# Mutating a nanobody against the formaldehyde-activating enzyme GFA

The target is glutathione-dependent formaldehyde-activating GFA from Pseudomonadota.

Target sequence: MTQDYTGSCLCGAIAFELTGDIAAFFLCYCSRCRKGTGSAHAANLFAPDALIYWTRGAEHLRQYQHNNSRHCRSFCPTCASPMPQVQPDCIVIPAGCLDQVPEVPISAGICWSDRAKWVDGIAAADKTDGLPQNHSRR

Starting nanobody, numbered sequentially along the chain: QVQLQESGGGLVQPGGSLRLSCAASGSIFSILQNGWYRQVPGKERELVATIDDRGKTRFADSARGRFTISRGNAKNTVYLQMNNLKPEDTAVYYCWSFVLGGTSPFTWGQGTQVTVSS

Computed backbone of the complex, before any changes:
Amino acid sequence: MTQDYTGSCLCGAIAFELTGDIAAFFLCYCSRCRKGTGSAHAANLFAPDALIYWTRGAEHLRQYQHNNSRHCRSFCPTCASPMPQVQPDCIVIPAGCLDQVPEVPISAGICWSDRAKWVDGIAAADKTDGLPQNHSRR
Amino acid sequence: QVQLQESGGGLVQPGGSLRLSCAASGSIFSILQNGWYRQVPGKERELVATIDDRGKTRFADSARGRFTISRGNAKNTVYLQMNNLKPEDTAVYYCWSFVLGGTSPFTWGQGTQVTVSS
Repeated sequence: MTQDYTGSCLCGAIAFELTGDIAAFFLCYCSRCRKGTGSAHAANLFAPDALIYWTRGAEHLRQYQHNNSRHCRSFCPTCASPMPQVQPDCIVIPAGCLDQVPEVPISAGICWSDRAKWVDGIAAADKTDGLPQNHSRR
Repeated sequence: QVQLQESGGGLVQPGGSLRLSCAASGSIFSILQNGWYRQVPGKERELVATIDDRGKTRFADSARGRFTISRGNAKNTVYLQMNNLKPEDTAVYYCWSFVLGGTSPFTWGQGTQVTVSS
């Protein structure tokens, strides 16, 4: 069955629909992906057989190609949200820009040896429902 | 760079047909998707049809079943075949391309007027 997804940037200036199956869900820990997201990794969905349908504001979309590397970012220039990349054989979708939960599990953490050391502490960190609470309790 | 020029618009009676053409020039092998938008004055552009580099297509609900989108053999021309036209299809039709590379991957054409009136 064909999957349908919707997504947008944070400010709503760019929106899209995606029709098709997601083949893989990778978390990339390389330094370029960390600098590109400002975080531990880039969480990307790979959809080689999908079609993207730009419903709003695609003309605002901007891209950055890093030197002559394969590293490319697509983004909204107003709010900096990462946006899908259309590639020759695949659509690459930042998982966080989708409105629905992807129906594929995380396939792998890739470039794992290049991860920031603090990534190893994420699982043990306290989890709160919402913003941190006052720490005056005993 | 990619430059786009639409043609084939005009005046047509309800129930009639038109075929729009979009000629691409420049770095045409960098084109990954093409499509058509339309715009009624005072309204936002409305997506009509999309075709990707594999020939996969998608249509707005208002166009489904009446319109088809295709590319020419050399992939430098995109066509929108519009059948069973209705007054609601009256708009300026814009061809667009999504291209690999560059800081601004999306390119518009100049537009062609389609008028459907009795």

All structures and binding outcomes here are computed predictions, not measurements.

## Threonine 50 to serine and phenylalanine 106 to tryptophan

Changing the nanobody's threonine 50 to serine in CDR2 and phenylalanine 106 to tryptophan in CDR3 gives a mutant that ranks worse than the starting design, our initial baseline. Neither design can be placed reliably on the target, so no contacts explain the difference.

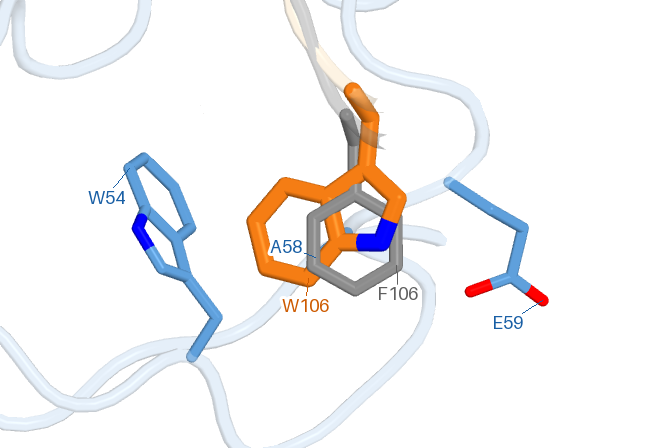
Phenylalanine 106 to tryptophan, with the old side chain in gray, the new one in orange, and target Trp54, Ala58 and Glu59 in blue. Here and below, any dashes link polar atoms that lie close in one sampled model; the text follows the consensus of the predictions, so the two can differ.

## Phenylalanine 98 to leucine

Mutating phenylalanine 98 to leucine in CDR3 is predicted to diminish binding. The side chain becomes smaller and stays hydrophobic, but with the binding arrangement still uncertain, the loss cannot be traced to a contact. The baseline stays.

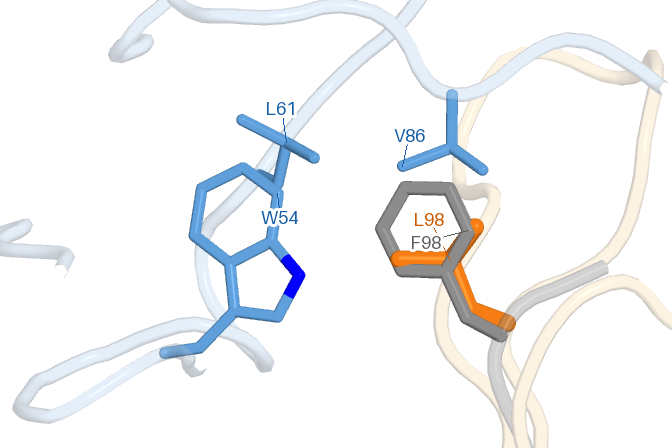
Phenylalanine 98 to leucine, shown with target Trp54, Leu61 and Val86.

## Phenylalanine 98 to threonine and phenylalanine 106 to isoleucine

Together, phenylalanine 98 to threonine and phenylalanine 106 to isoleucine leave the ranking about level. CDR3 gives up both aromatic rings, and there is still no dependable complex to interpret. Neither mutation is kept.

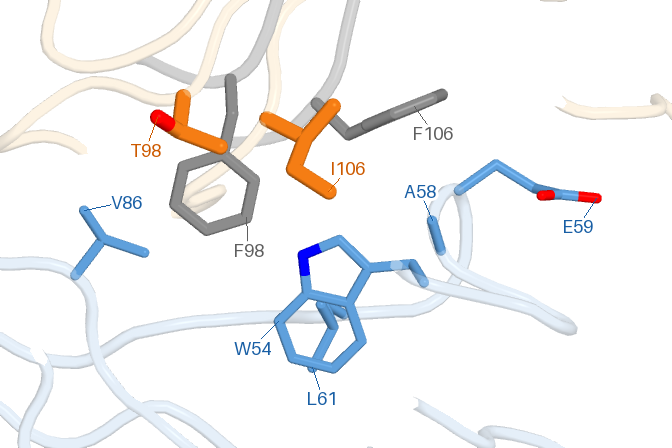
Phenylalanine 98 to threonine and phenylalanine 106 to isoleucine, with target Trp54, Ala58, Glu59, Leu61 and Val86.

## Leucine 32 to threonine and serine 104 to glutamate

The mutant combining leucine 32 to threonine in CDR1 with serine 104 to glutamate in CDR3 ranks better and becomes the baseline.

The nanobody now has a credible position on the target. Its Thr32 hydrogen-bonds to the backbone of target Val86 and rests against Val86, Gln87 and Pro88. Its Glu104 lies against target Arg62 and forms a salt bridge. Leucine has no hydroxyl and serine has no charge, so either new side chain could help settle the complex, though their contributions cannot be separated.

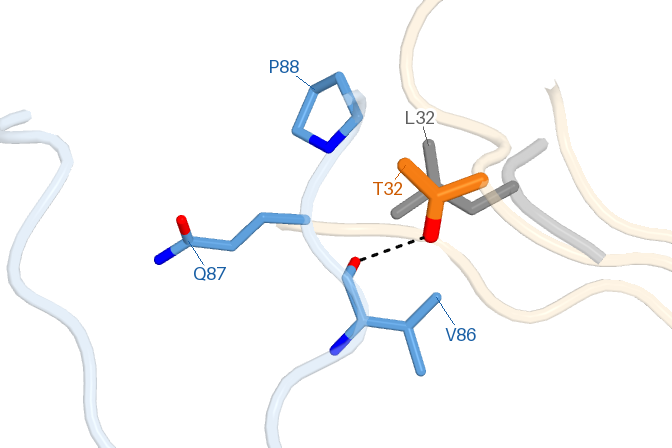
Leucine 32 to threonine, with target Val86, Gln87 and Pro88.

## Glycine 101 to glutamate and phenylalanine 106 to tryptophan

With glycine 101 to glutamate and phenylalanine 106 to tryptophan, both in CDR3, the design comes out far behind in the prediction and is set aside.

In the baseline, the backbone of binder Gly101 hydrogen-bonds to target Gln63, while Phe106 sits against the target's helical Ala58 and Glu59. The mutant has no reliable placement. Glutamate may restrict the loop, or the larger ring may fit poorly against the helix.

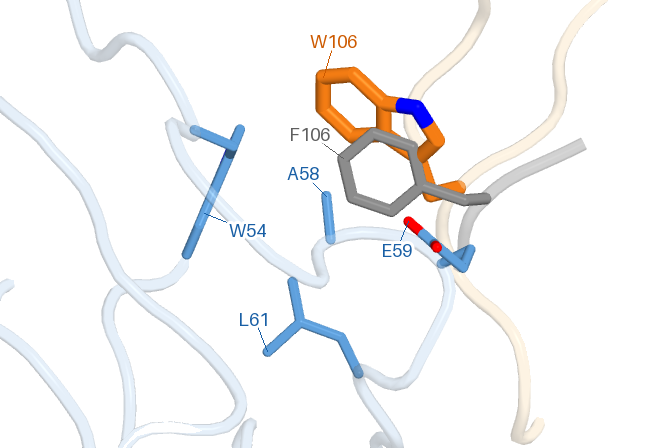
Phenylalanine 106 to tryptophan, with target Trp54, Ala58, Glu59 and Leu61.

## Arginine 58 to asparagine and glycine 101 to leucine

Pairing arginine 58 to asparagine in CDR2 with glycine 101 to leucine is predicted to diminish binding sharply, so the baseline holds.

Binder Arg58 lies against target Glu17 and Tyr53, forming a salt bridge with the glutamate. Short, neutral asparagine cannot supply that charge pairing, and the mutant's position becomes uncertain. The lost bridge is a plausible cause, but so is replacing Gly101.

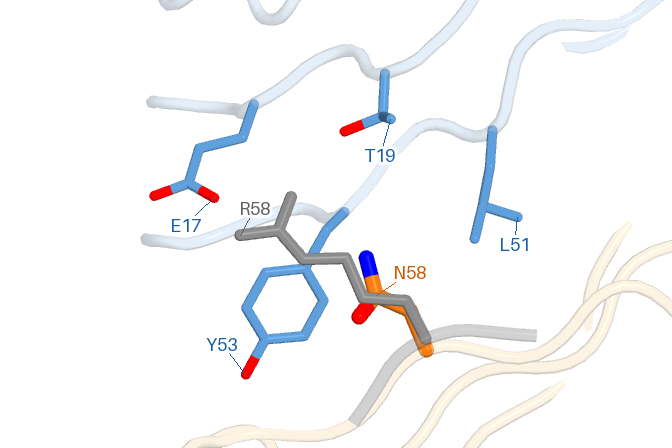
Arginine 58 to asparagine, with target Glu17, Thr19, Leu51 and Tyr53.

## Threonine 103 to glycine

Changing threonine 103 to glycine in CDR3 makes little difference to the ranking and is not carried forward. Either residue hydrogen-bonds through its backbone to the backbone of target Gln63. That bond needs no side chain, which probably explains the tolerance.

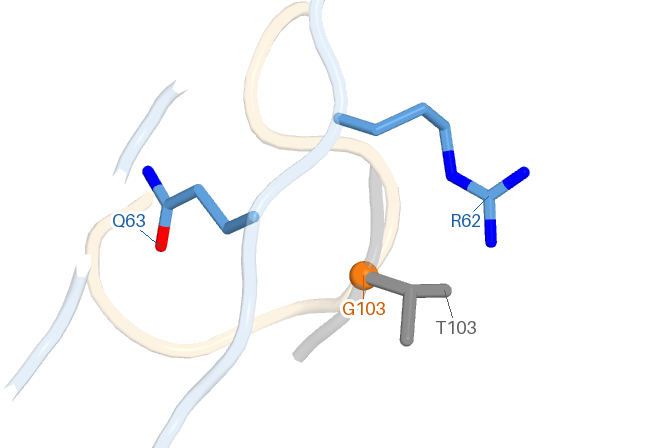
Threonine 103 to glycine, with target Arg62 and Gln63.

## Leucine 100 to phenylalanine and threonine 103 to arginine

The CDR3 mutations leucine 100 to phenylalanine and threonine 103 to arginine are together predicted to boost binding, and both enter the baseline.

Where binder Leu100 touches target Pro88, the broader Phe100 also reaches Cys72 and Gln87. Binder Arg103 keeps the backbone bond to target Gln63. Elsewhere, binder Arg54 trades a hydrogen bond to the backbone of target Ala50 for one to that of Asp89, and binder Gly101 loses its bond to Gln63. Wider packing by the ring is an appealing explanation, but neither mutation is tested alone.

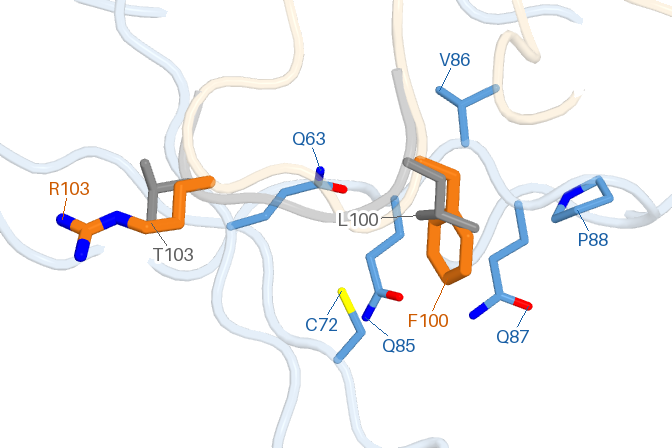
Leucine 100 to phenylalanine and threonine 103 to arginine, with target Gln63, Cys72, Gln87 and Pro88.

## Aspartate 52 to asparagine

The CDR2 mutant aspartate 52 to asparagine roughly ties with the baseline, which stays. Both side chains rest on target Leu51, suggesting that this contact does not need a negative charge. Binder Gln33 loses its hydrogen bond to target Trp54 without an evident net cost.

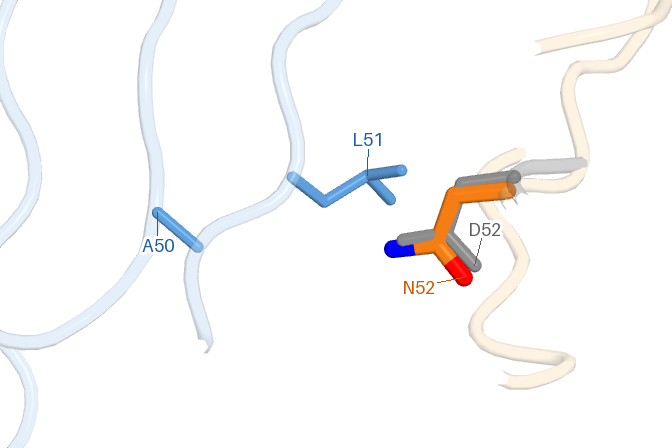
Aspartate 52 to asparagine, with target Ala50 and Leu51.

## Phenylalanine 106 to leucine

On its own, phenylalanine 106 to leucine ranks worse and is dropped.

Leucine still meets target Ala58 and Glu59 but lacks the phenylalanine's contact with target Trp54. Binder Arg54 also loses its bond to the backbone of target Asp89. In this binding arrangement, the phenyl ring seems to span the helix and the tryptophan better than a smaller aliphatic group can.

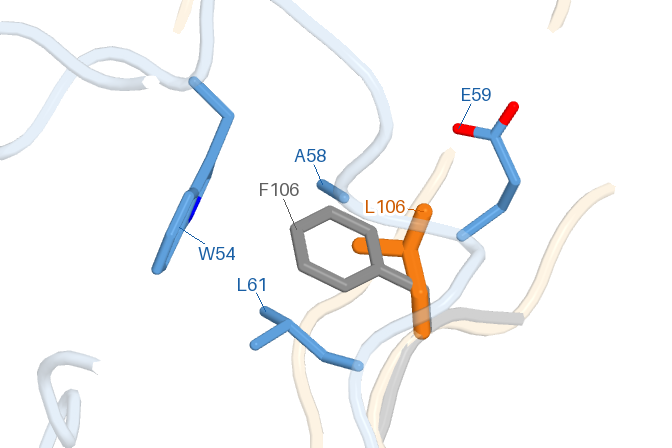
Phenylalanine 106 to leucine, with target Trp54, Ala58, Glu59 and Leu61.

## Proline 105 to methionine

Mutating proline 105 to methionine in CDR3 puts the design far behind in the prediction, and proline is retained.

Binder Pro105 nestles against target Leu61, Arg62 and Gln63, whereas the mutant cannot be positioned with confidence. Methionine is also nonpolar, so hydrophobicity alone appears insufficient. Proline's compact ring restrains the backbone and may hold CDR3 in a shape that matches this stretch of the target.

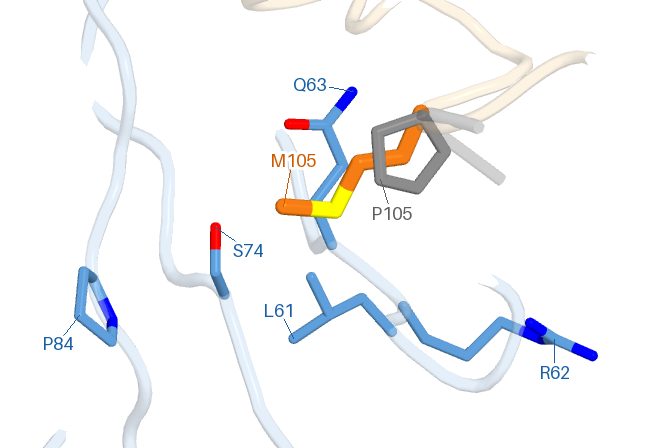
Proline 105 to methionine, with target Leu61, Arg62, Gln63, Ser74 and Pro84.

## Aspartate 53 to threonine and glycine 102 to serine

Aspartate 53 to threonine in CDR2, joined by glycine 102 to serine in CDR3, comes out ahead in the prediction. This mutant is the new baseline.

The contacts do not explain the gain. Binder residue 53 only grazes target Pro88 before and after, residue 102 keeps its backbone hydrogen bond to target Gln63, and binder Thr50 loses its packing against target Tyr53.

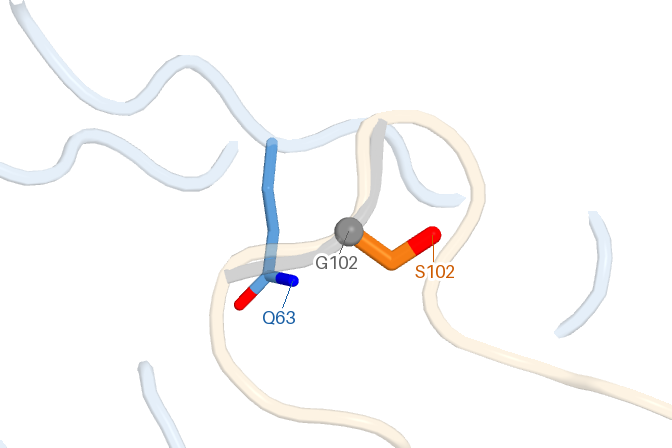
Glycine 102 to serine, with target Gln63.

## Glycine 101 to asparagine and proline 105 to aspartate

Combining glycine 101 to asparagine with proline 105 to aspartate ranks far worse, and neither is kept.

Binder Gly101 only brushes target Gln63 and Gln65 in the baseline, while Pro105 lies along target residues 61 to 63. The mutant has no trustworthy placement. Losing proline could be enough, as the methionine mutant suggests, although glycine's flexibility may matter too.

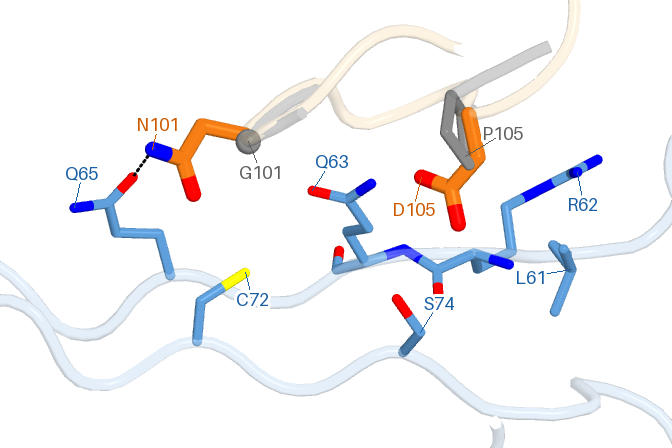
Glycine 101 to asparagine and proline 105 to aspartate, with target Leu61, Arg62, Gln63 and Gln65.

## Threonine 50 to serine and proline 105 to threonine

Binding is predicted to diminish greatly when threonine 50 to serine accompanies proline 105 to threonine. The baseline is unchanged.

Binder Thr105 still touches target Leu61 and Gln63 and adds a hydrogen bond to Gln63, but loses Arg62. Of Thr50's light contacts with target residues 51 to 53, serine retains only Tyr53. Binder Arg45 loses its salt bridge to target Glu59, and binder Phe98 parts from Leu61 and Gln63. New contacts, from binder Arg58 to target Leu51 and from the Gly101 backbone to target Gln63, apparently do not compensate. Added hydrogen bonds need not mean a better interface.

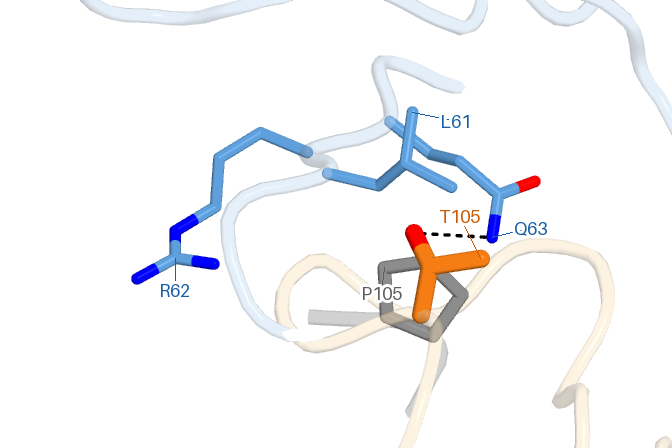
Proline 105 to threonine, with target Leu61, Arg62 and Gln63.

## Tryptophan 96 to tyrosine and phenylalanine 100 to threonine

The CDR3 pair tryptophan 96 to tyrosine and phenylalanine 100 to threonine falls far behind in the prediction and is discarded.

Binder Thr100 hydrogen-bonds to the backbone of target Val86 but gives up the ring's packing against Cys72, Gln87 and Pro88. Although binder Arg58 gains contact with target Leu51, binder Gln33, Arg45 and Leu47 lose their polar links to target Trp54, Glu59 and Tyr53, respectively. Removing the ring may loosen the whole interface. Residue 96 has no consistent target contact in either form, but it could act through the nanobody's own structure.

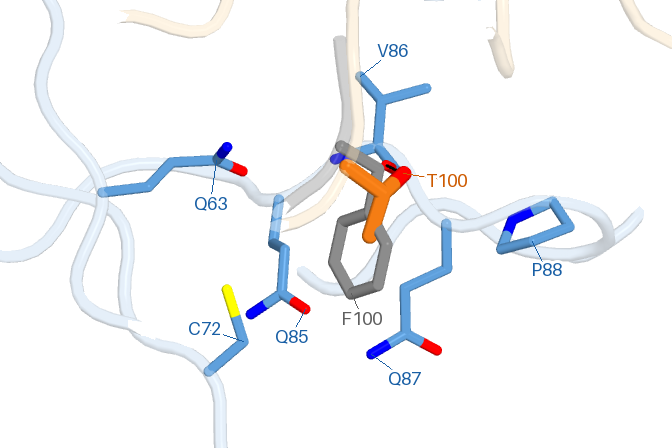
Phenylalanine 100 to threonine, with target Cys72, Val86, Gln87 and Pro88.

## Lysine 56 to isoleucine and phenylalanine 106 to leucine

A mutant carrying lysine 56 to isoleucine in CDR2 and phenylalanine 106 to leucine ranks far worse, leaving the baseline in place.

Binder Lys56 hydrogen-bonds to the backbone of target Asp49, whereas isoleucine has no side-chain donor and merely skims target Leu51. Binder Leu106 keeps target Ala58 but loses Trp54 and Glu59. Again, binder Arg58 gains Leu51 while the same polar links from Gln33, Arg45 and Leu47 disappear. Leu106 alone is unfavorable in an earlier baseline, and removing the lysine may add to that cost.

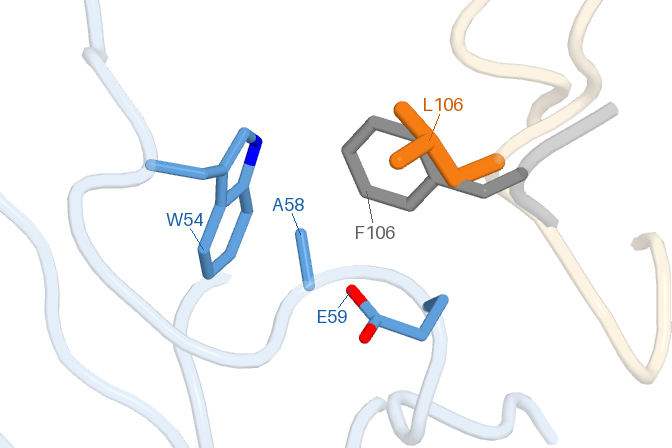
Phenylalanine 106 to leucine, with target Trp54, Ala58 and Glu59.

## Phenylalanine 98 to leucine

In the current baseline, phenylalanine 98 to leucine is predicted to boost binding, and it is kept.

Binder Phe98 contacts target Trp54, Leu61, Gln63 and Val86, while leucine retains just Trp54 and Val86. The contacts alone do not explain the gain, though a smaller hydrophobic group may fit more comfortably. The same mutation ranks worse in the starting design, so any such benefit seems to depend on the mutations adopted since.

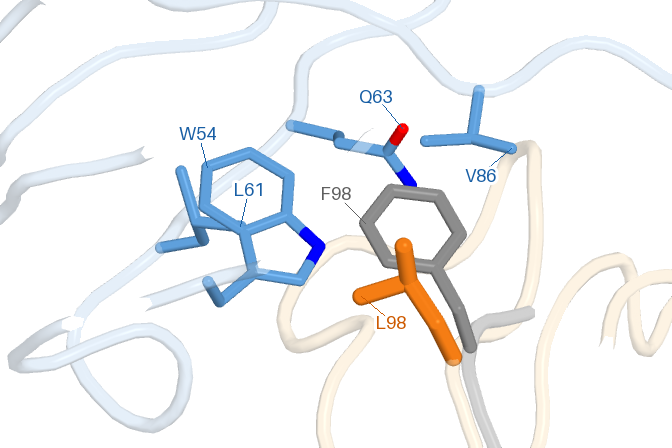
Phenylalanine 98 to leucine, with target Trp54, Leu61, Gln63 and Val86.

## The resulting design

This last mutant is the best overall and ranks far better than the start, with moderate confidence in its modelled interface. It carries leucine 32 to threonine, aspartate 53 to threonine, phenylalanine 98 to leucine, leucine 100 to phenylalanine, glycine 102 to serine, threonine 103 to arginine and serine 104 to glutamate.

Final sequence: QVQLQESGGGLVQPGGSLRLSCAASGSIFSITQNGWYRQVPGKERELVATIDTRGKTRFADSARGRFTISRGNAKNTVYLQMNNLKPEDTAVYYCWSLVFGSREPFTWGQGTQVTVSS

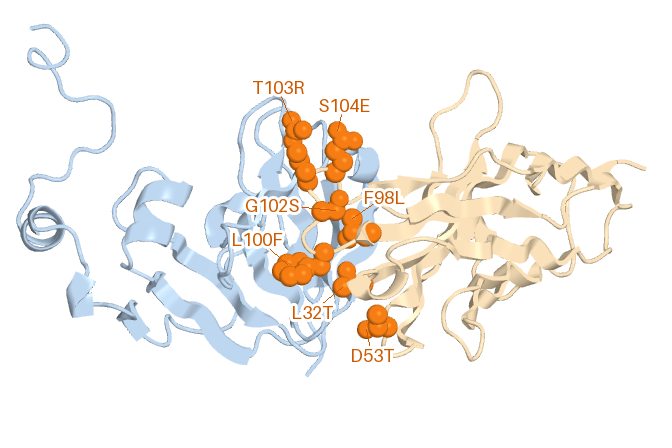
The whole final complex, with the target in pale blue, the binder in pale orange and side chains that differ from the start as orange spheres.

## What this target wants from a binder

The predictions favor a CDR3 that lies along target Leu61 to Gln63, with binder residues 99, 102 and 103 hydrogen-bonding to Gln63 through their backbones. Single mutations in this arrangement support proline at 105, phenylalanine at 106 against the target's helix, and leucine at 98 against target Trp54 and Val86. Paired mutations suggest, less firmly, an aromatic ring at 100 for target Cys72, Gln87 and Pro88, a small hydroxyl side chain at 32 for the Val86 backbone, and an acid at 104 for Arg62.

In the final model, CDR2 supplies positive side chains: Arg54 pairs with target Asp49, Lys56 bonds to that residue's backbone, and Arg58 pairs with target Glu17. Binder Gln33 and framework Leu47 and Ala60 hold the target strand around Tyr53 and Trp54. None of these binder residues is tested alone.

Glycine at 103 and asparagine at 52 appear tolerated. The predictions argue against replacing Pro105 or shrinking Phe106 to leucine. They also suggest keeping Gly101, the ring at 100 and the positive side chains at 56 and 58, since every mutant that removes one ranks far worse, although always alongside a second mutation.